Minibinder variants against the methyltransferase RsmD

The target was 16S rRNA (guanine(966)-N(2))-methyltransferase RsmD from Desulfarculaceae.

Target sequence: MLKITGGELRGRRIQTPPGLDTRPSGAKMRQALFNILGPRVAGARVADLFAGSGALGLEALSRGAARCLFLEQDQRAAGLIRANLEALGLSQRGQVLPAPLAAAAGRLRAAGPFDLVLADPPYDRGLVAASLALVAGEGLLAPGGILAVEHSPAEAPAETKGLAVIDRRRYGQTQLSLLSASAERKGS

Starting binder sequence: QESLKELTQEQLAARQLAAIVAGSWEEARKMSDEQLKKGFSKYIPDSQVEKYVKYWRKFLKEYEAEEQ

Co-folded model of the target and the binder:
Amino acid sequence: MLKITGGELRGRRIQTPPGLDTRPSGAKMRQALFNILGPRVAGARVADLFAGSGALGLEALSRGAARCLFLEQDQRAAGLIRANLEALGLSQRGQVLPAPLAAAAGRLRAAGPFDLVLADPPYDRGLVAASLALVAGEGLLAPGGILAVEHSPAEAPAETKGLAVIDRRRYGQTQLSLLSASAERKGS
Amino acid sequence: QESLKELTQEQLAARQLAAIVAGSWEEARKMSDEQLKKGFSKYIPDSQVEKYVKYWRKFLKEYEAEEQ
């Protein structure tokens, strides 16, 4: 159902969890994101915080990312990411952490910092803001690194300690925000 | 039916951040207000910390029973 949109594995299929609604606009969103990111993807250390099928992280690997850490709390979905990595010949460049975001802070810090952090959280659960706070508070972005978050308009990132919005695009009922690290000062 | 849809994005974020601070919602339930303030201050501006503690406590009193 889902397909990789660019890079060396363009057109390859991704196995998805049962019941996952995969709309054509999802592929357009991924293609748009990676076109915006452009050369930043090559050689990047990537984290995919709400990996699901792994579509975002797998796309990054196809486009030349060096490594990707996939965070996915559902064990069956995590298993599918591993199967996708194997089928695509990417097992040595991907690592799957089957844990919820709340339990992953230490593991993310130890694996980071990252040049690219990708987040496509479930909508309207408070996870956009929480993810931004975690990324900033744990210092997960390398110098020049980018956090890309996909969200509803209602969840558009507000000012977050340590992060600044550097780009925002609208695609129908979804938005894509790109953020970078700002001043390291606490709270002021 | 589900009261969570009446919560603001900040109120929902406070619930998620409490779990991040403690490692799980179960551990967050055990934390004092002082411990939560310390934990929250790592992730949000100090001016927001007391508000987030209040949001977490409100969630526990009004919605926690629905999760069990």

All structures and binding outcomes described here were computed, not measured.

1. The binder mutations were E to L at position 2, L to K at 12 and A to M at 19. In the first helix, L12 had rested against target R125 and A19 had grazed target A102, while E2 had no lasting contact. The variant was far less likely to bind, by the model, and was dropped. It had no reliable pose, so the cause could not be traced.

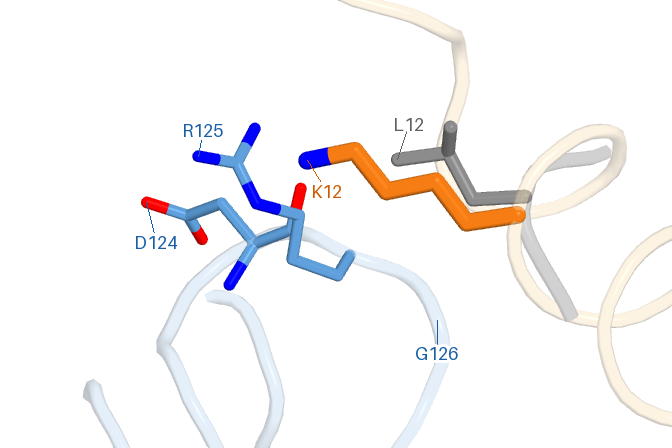
L to K at 12, overlaid on the parent's pose near target D124, R125 and G126, with the old side chain gray, the new one orange and target residues blue. Dashes in these pictures mark polar contacts in a single prediction; a bond that most other predictions lack is treated as absent in the text.

2. This variant changed L to D at position 12, A to S at 13 and K to H at 42. L12 had packed on target R125, and A13 had brushed target G126 and A129. K42, in the third helix, had formed a salt bridge with target E138 near the like-charged R109. Predicted binding was worse, and the parent stayed. D12 and S13 kept the old contacts, but H42 traded the salt bridge for packing and a backbone hydrogen bond at target G137, and binder Q16 lost target A130. Giving up the charge pair may have contributed.

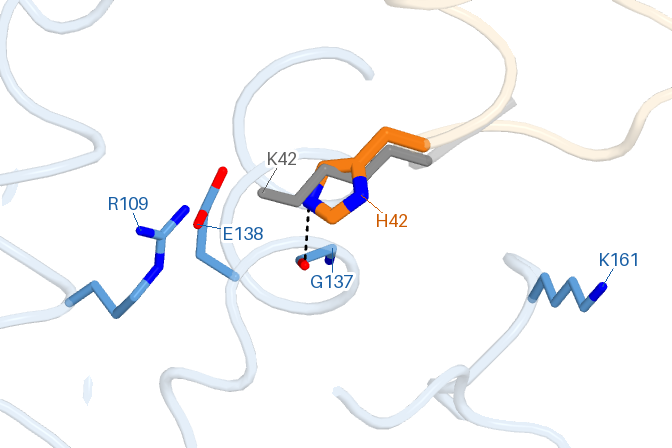
K to H at 42, with target R109, G137, E138 and K161.

3. The mutations were Q to S at position 16, Y to W at 43 and I to S at 44. Q16 had hydrogen-bonded to the backbone of target R125 and packed on G126, L127 and A130. Y43 had lain against target A133, L134, G137 and E138, hydrogen-bonding to the last, and I44 had skimmed target K161. The variant came out far behind in the prediction, with no dependable pose. Serine may have been too short to replace glutamine, and tryptophan lacked tyrosine's hydroxyl.

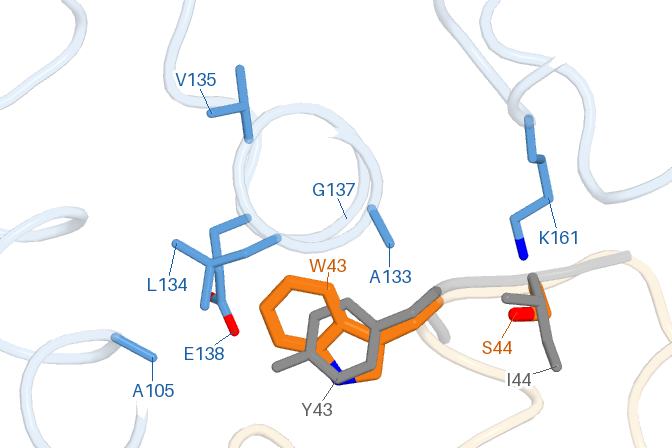
Y to W at 43 and I to S at 44, overlaid on the parent's pose near target A133, L134, E138 and K161.

4. Next came L to Q at position 12, K to E at 42 and Y to F at 43. L12 had contacted target R125, and both K42 and Y43 had bonded to target E138. These mutations were predicted to weaken binding greatly, and no pose was trustworthy. A plausible reason was that E138 lost both partners and faced another negative charge.

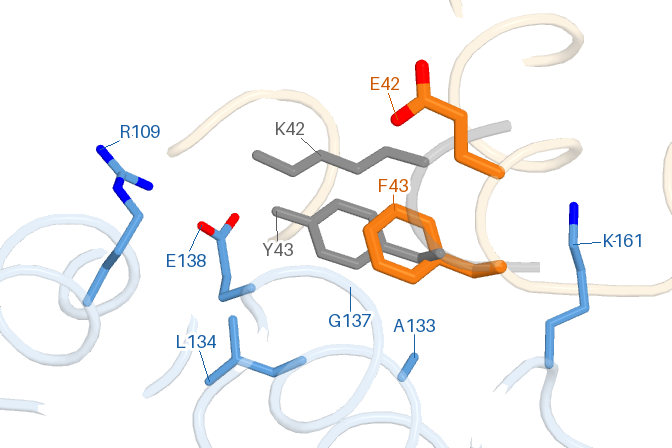
Y to F at 43 and K to E at 42, with target R109, L134, G137 and E138.

5. This variant changed Q to N at position 9, I to V at 20 and G to I at 23. Q9 had touched target E155, I20 had packed on the nonpolar target residues A102, A130 and L134, and loop residue G23 had just reached target A102 and A103. It was predicted to bind far worse and could not be placed with confidence. Valine may have underfilled the patch, or isoleucine crowded a spot that had held no side chain.

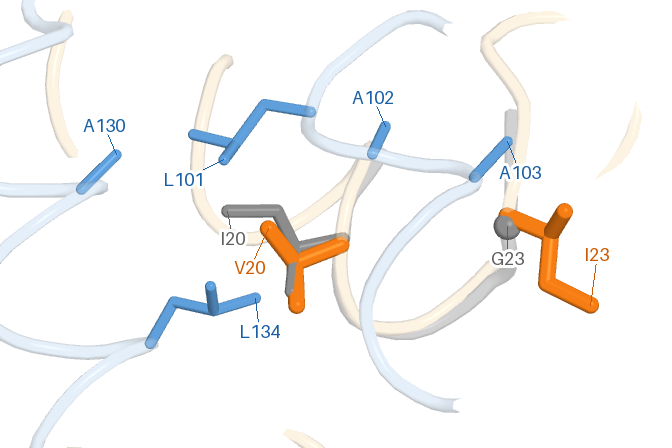
I to V at 20 and G to I at 23, overlaid on the parent's pose near target A102, A103, A130 and L134.

6. The mutations were A to L at position 13, I to F at 20 and S to R at 41. A13 had lightly touched target G126 and A129, I20 had covered the target patch around L134, and S41 had hydrogen-bonded through its backbone to target K161. The variant fell far behind in the prediction, without a credible pose. All three side chains grew, so crowding was possible, as was repulsion between R41 and target K161.

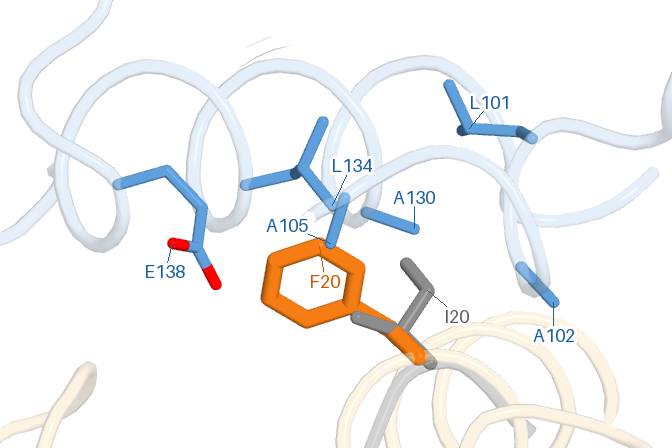
I to F at 20, overlaid on the parent's pose near target L101, A102, A130 and L134.

7. This variant changed G to H at position 23, K to E at 42 and D to N at 46. G23 had sat beside target A102 and A103, K42 had paired with target E138, and D46 had no steady partner. By the model, it was much less likely to bind, and its pose was uncertain. It shared the charge reversal of variant 4 and, like variant 5, added bulk at 23. Either could have hurt.

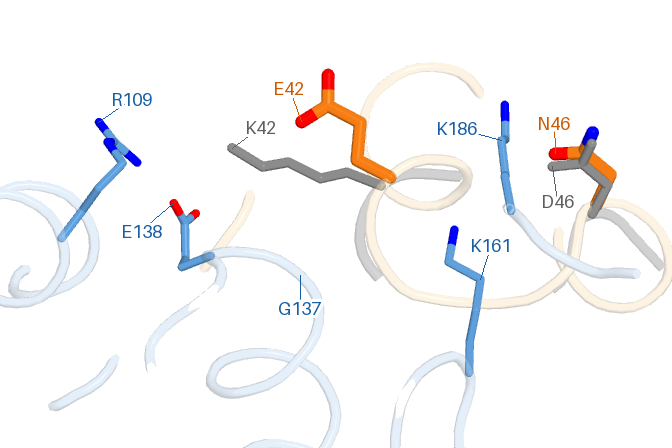
K to E at 42 and D to N at 46, overlaid on the parent's pose near target R109, E138 and K161.

8. The mutations were E to L at position 2, L to I at 17 and P to L at 45. E2 had made no stable contact, L17 had packed on target A130 and A133, and loop residue P45 on target K161. The variant was predicted to bind better and became the parent. L2 remained unengaged and I17 kept both alanines, while L45 reached target E159 as well as K161. That wider packing may have helped, though it was not tested alone.

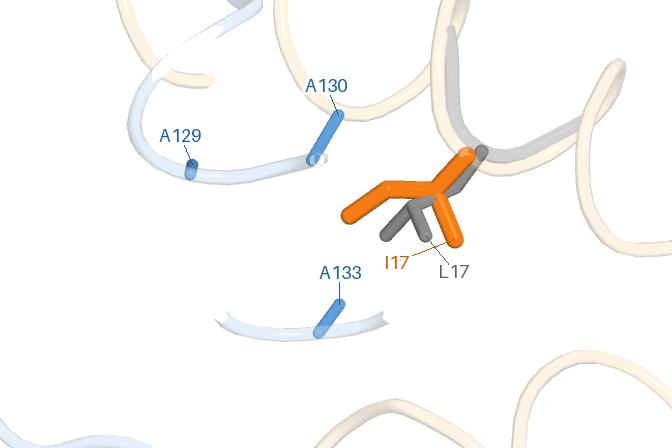
L to I at 17, with target A129, A130 and A133.

9. Next came A to N at position 19, K to R at 42 and Y to K at 43. A19 had grazed target A102, K42 had paired with target E138, and Y43 had spanned the target helix from A133 to E138. Predicted binding was far weaker, with no reliable pose, so the parent stayed. Flexible, charged lysine was probably a poor substitute for a ring on that largely nonpolar surface.

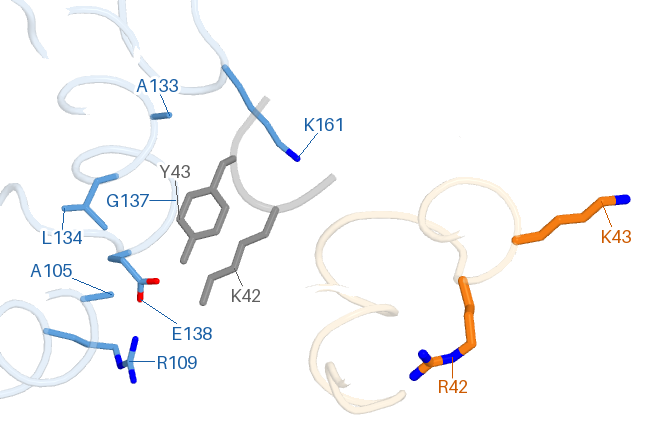
Y to K at 43 and K to R at 42, overlaid on the parent's pose near target R109, A133, L134 and E138.

10. This variant changed L to Y at position 7, L to K at 12 and I to V at 44. L7 had lacked a steady contact, L12 had packed on target R125, and I44 had brushed target K161. It came out ahead in the prediction and became the parent. Y7 and V44 added no contacts, but K12 kept R125 and gained a hydrogen bond to the backbone of target D124, plausibly anchoring the first helix. Binder Q9 left target E155 and hydrogen-bonded to D124. With L2 and K12 now both accepted, M19 became the main suspect in variant 1.

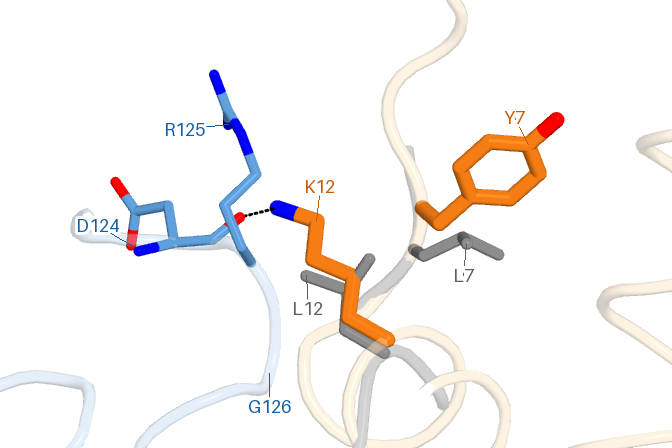
L to K at 12 and L to Y at 7, with target D124, R125 and G126.

11. The mutations were A to S at position 19, I to F at 20 and L to V at 45. A19 had skimmed target A102, I20 had packed on target A102, A130 and L134, and L45 on target E159 and K161. The variant was predicted to bind much worse and was dropped. S19 and V45 kept their partners, and F20 added target L101. However, binder Q9 lost its hydrogen bond to target D124, and Q16 its bond to target R125. Binder Q9 and A13 picked up target G126, which Q16 left, suggesting that the larger ring had shifted the helix.

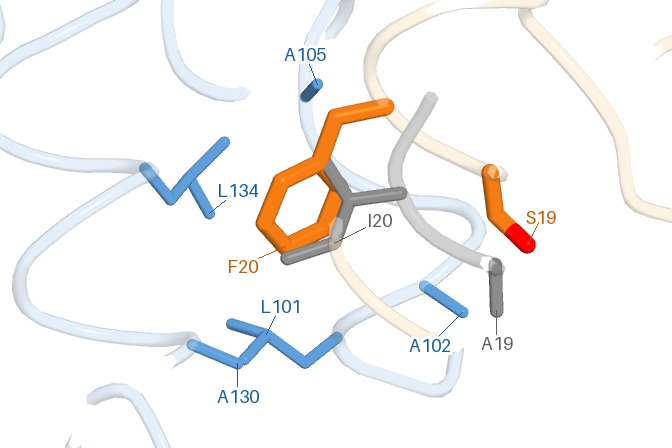
I to F at 20 and A to S at 19, with target L101, A102, A130 and L134.

12. This variant changed Q to L at position 9, K to H at 12 and D to P at 46. Q9 and K12 had hydrogen-bonded to target D124, K12 had also packed on target R125, and D46 had grazed target K161. Predicted binding was about the same, and the parent was kept. L9 packed on target D124, A154 and E155, H12 retained only R125, and P46 had no regular contact. New packing may have offset the lost hydrogen bonds.

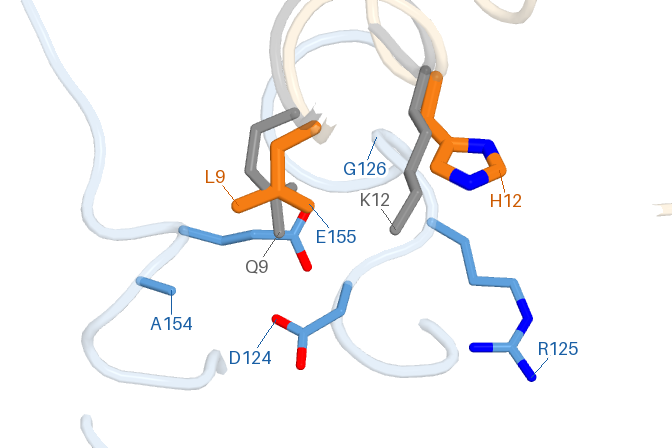
Q to L at 9 and K to H at 12, with target D124, R125, A154 and E155.

13. The mutations were Q to A at position 16, I to A at 17 and K to R at 42. Q16 had gripped the target's R125 to L127 stretch, I17 had covered target A130 and A133, and K42 had contacted target G137 and E138. The variant came out far behind in the prediction. R42 kept the salt bridge and hydrogen-bonded to the G137 backbone, but both alanines made only glancing contact. Losing Q16's hydrogen bond and the packing of both side chains was the likeliest cause.

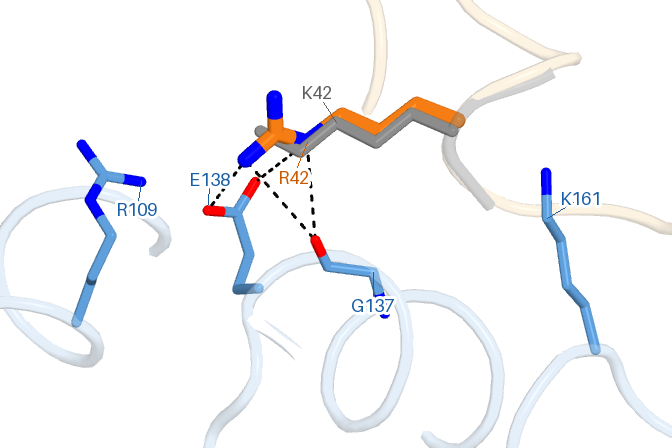
K to R at 42, with target R109, G137, E138 and K161.

14. This variant changed Q to L at position 9, A to S at 19 and L to I at 45. Q9 had bonded to target D124, A19 had brushed target A102, and L45 had lain on target E159 and K161. The prediction was essentially level, and the parent stayed. L9 packed on target D124 and E155, S19 still brushed A102, I45 added target T160, and binder D46 formed a salt bridge with target K161. The extra contacts brought no net gain, but the tolerance of S19 cast further suspicion on F20 in variant 11.

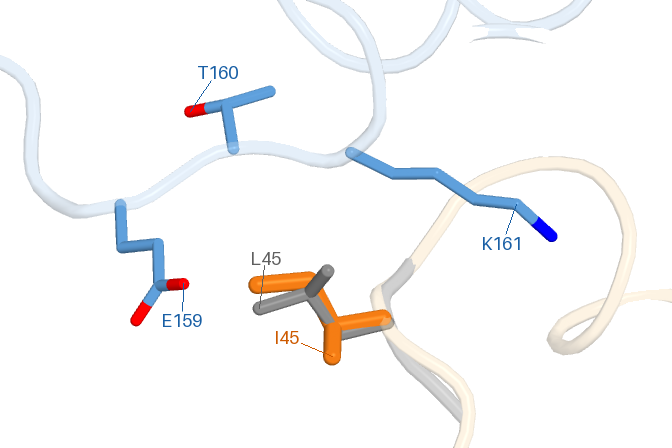
L to I at 45, with target E159, T160 and K161.

15. The mutations were A to V at position 19, S to A at 41 and K to R at 42. A19 had lightly touched target A102, S41's backbone had bonded to target K161, and K42 had paired with target E138 near R109. They were predicted to weaken binding and were not kept. V19 packed on A102, A41 kept the backbone bond, and R42 held the salt bridge while bonding to the target G137 backbone. These contacts did not explain the decline.

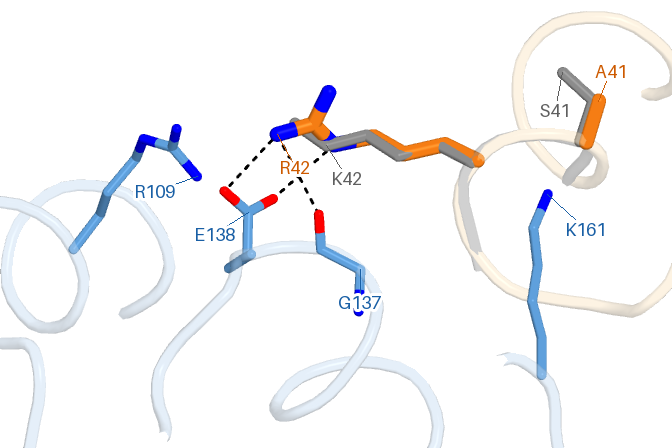
K to R at 42 and S to A at 41, with target R109, G137, E138 and K161.

The best design was variant 10, which carried L2, Y7, K12, I17, V44 and L45. It was predicted to bind better than the starting design, with a confidently modelled interface.

Final binder sequence: QLSLKEYTQEQKAARQIAAIVAGSWEEARKMSDEQLKKGFSKYVLDSQVEKYVKYWRKFLKEYEAEEQ

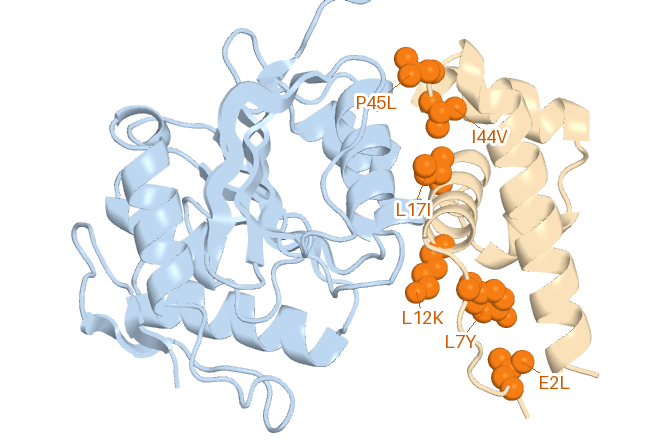
The final complex, with the target pale blue, the binder pale orange and side chains that differ from the start as orange spheres.

The predictions favored medium-sized aliphatic side chains at binder positions 17 and 20, with isoleucine at both covering target A102, A130, A133 and L134. They favored Y43 on the same surface, with its hydroxyl and the positive charge of K42 both meeting target E138. On the target's D124 to G126 loop, they favored Q16 and K12 as partners for the backbone, while position 9 accepted either glutamine or leucine. Near target E159 and K161, they favored leucine or isoleucine at 45, alongside the backbone hydrogen bond from position 41.

The predictions disfavored variants that shortened Q16, put alanine at 17, resized I20, replaced Y43 or K42 (even with arginine), or added bulk at G23. At position 19, only alanine and serine appeared in designs that held up. Because every variant combined mutations, these preferences remained inferences.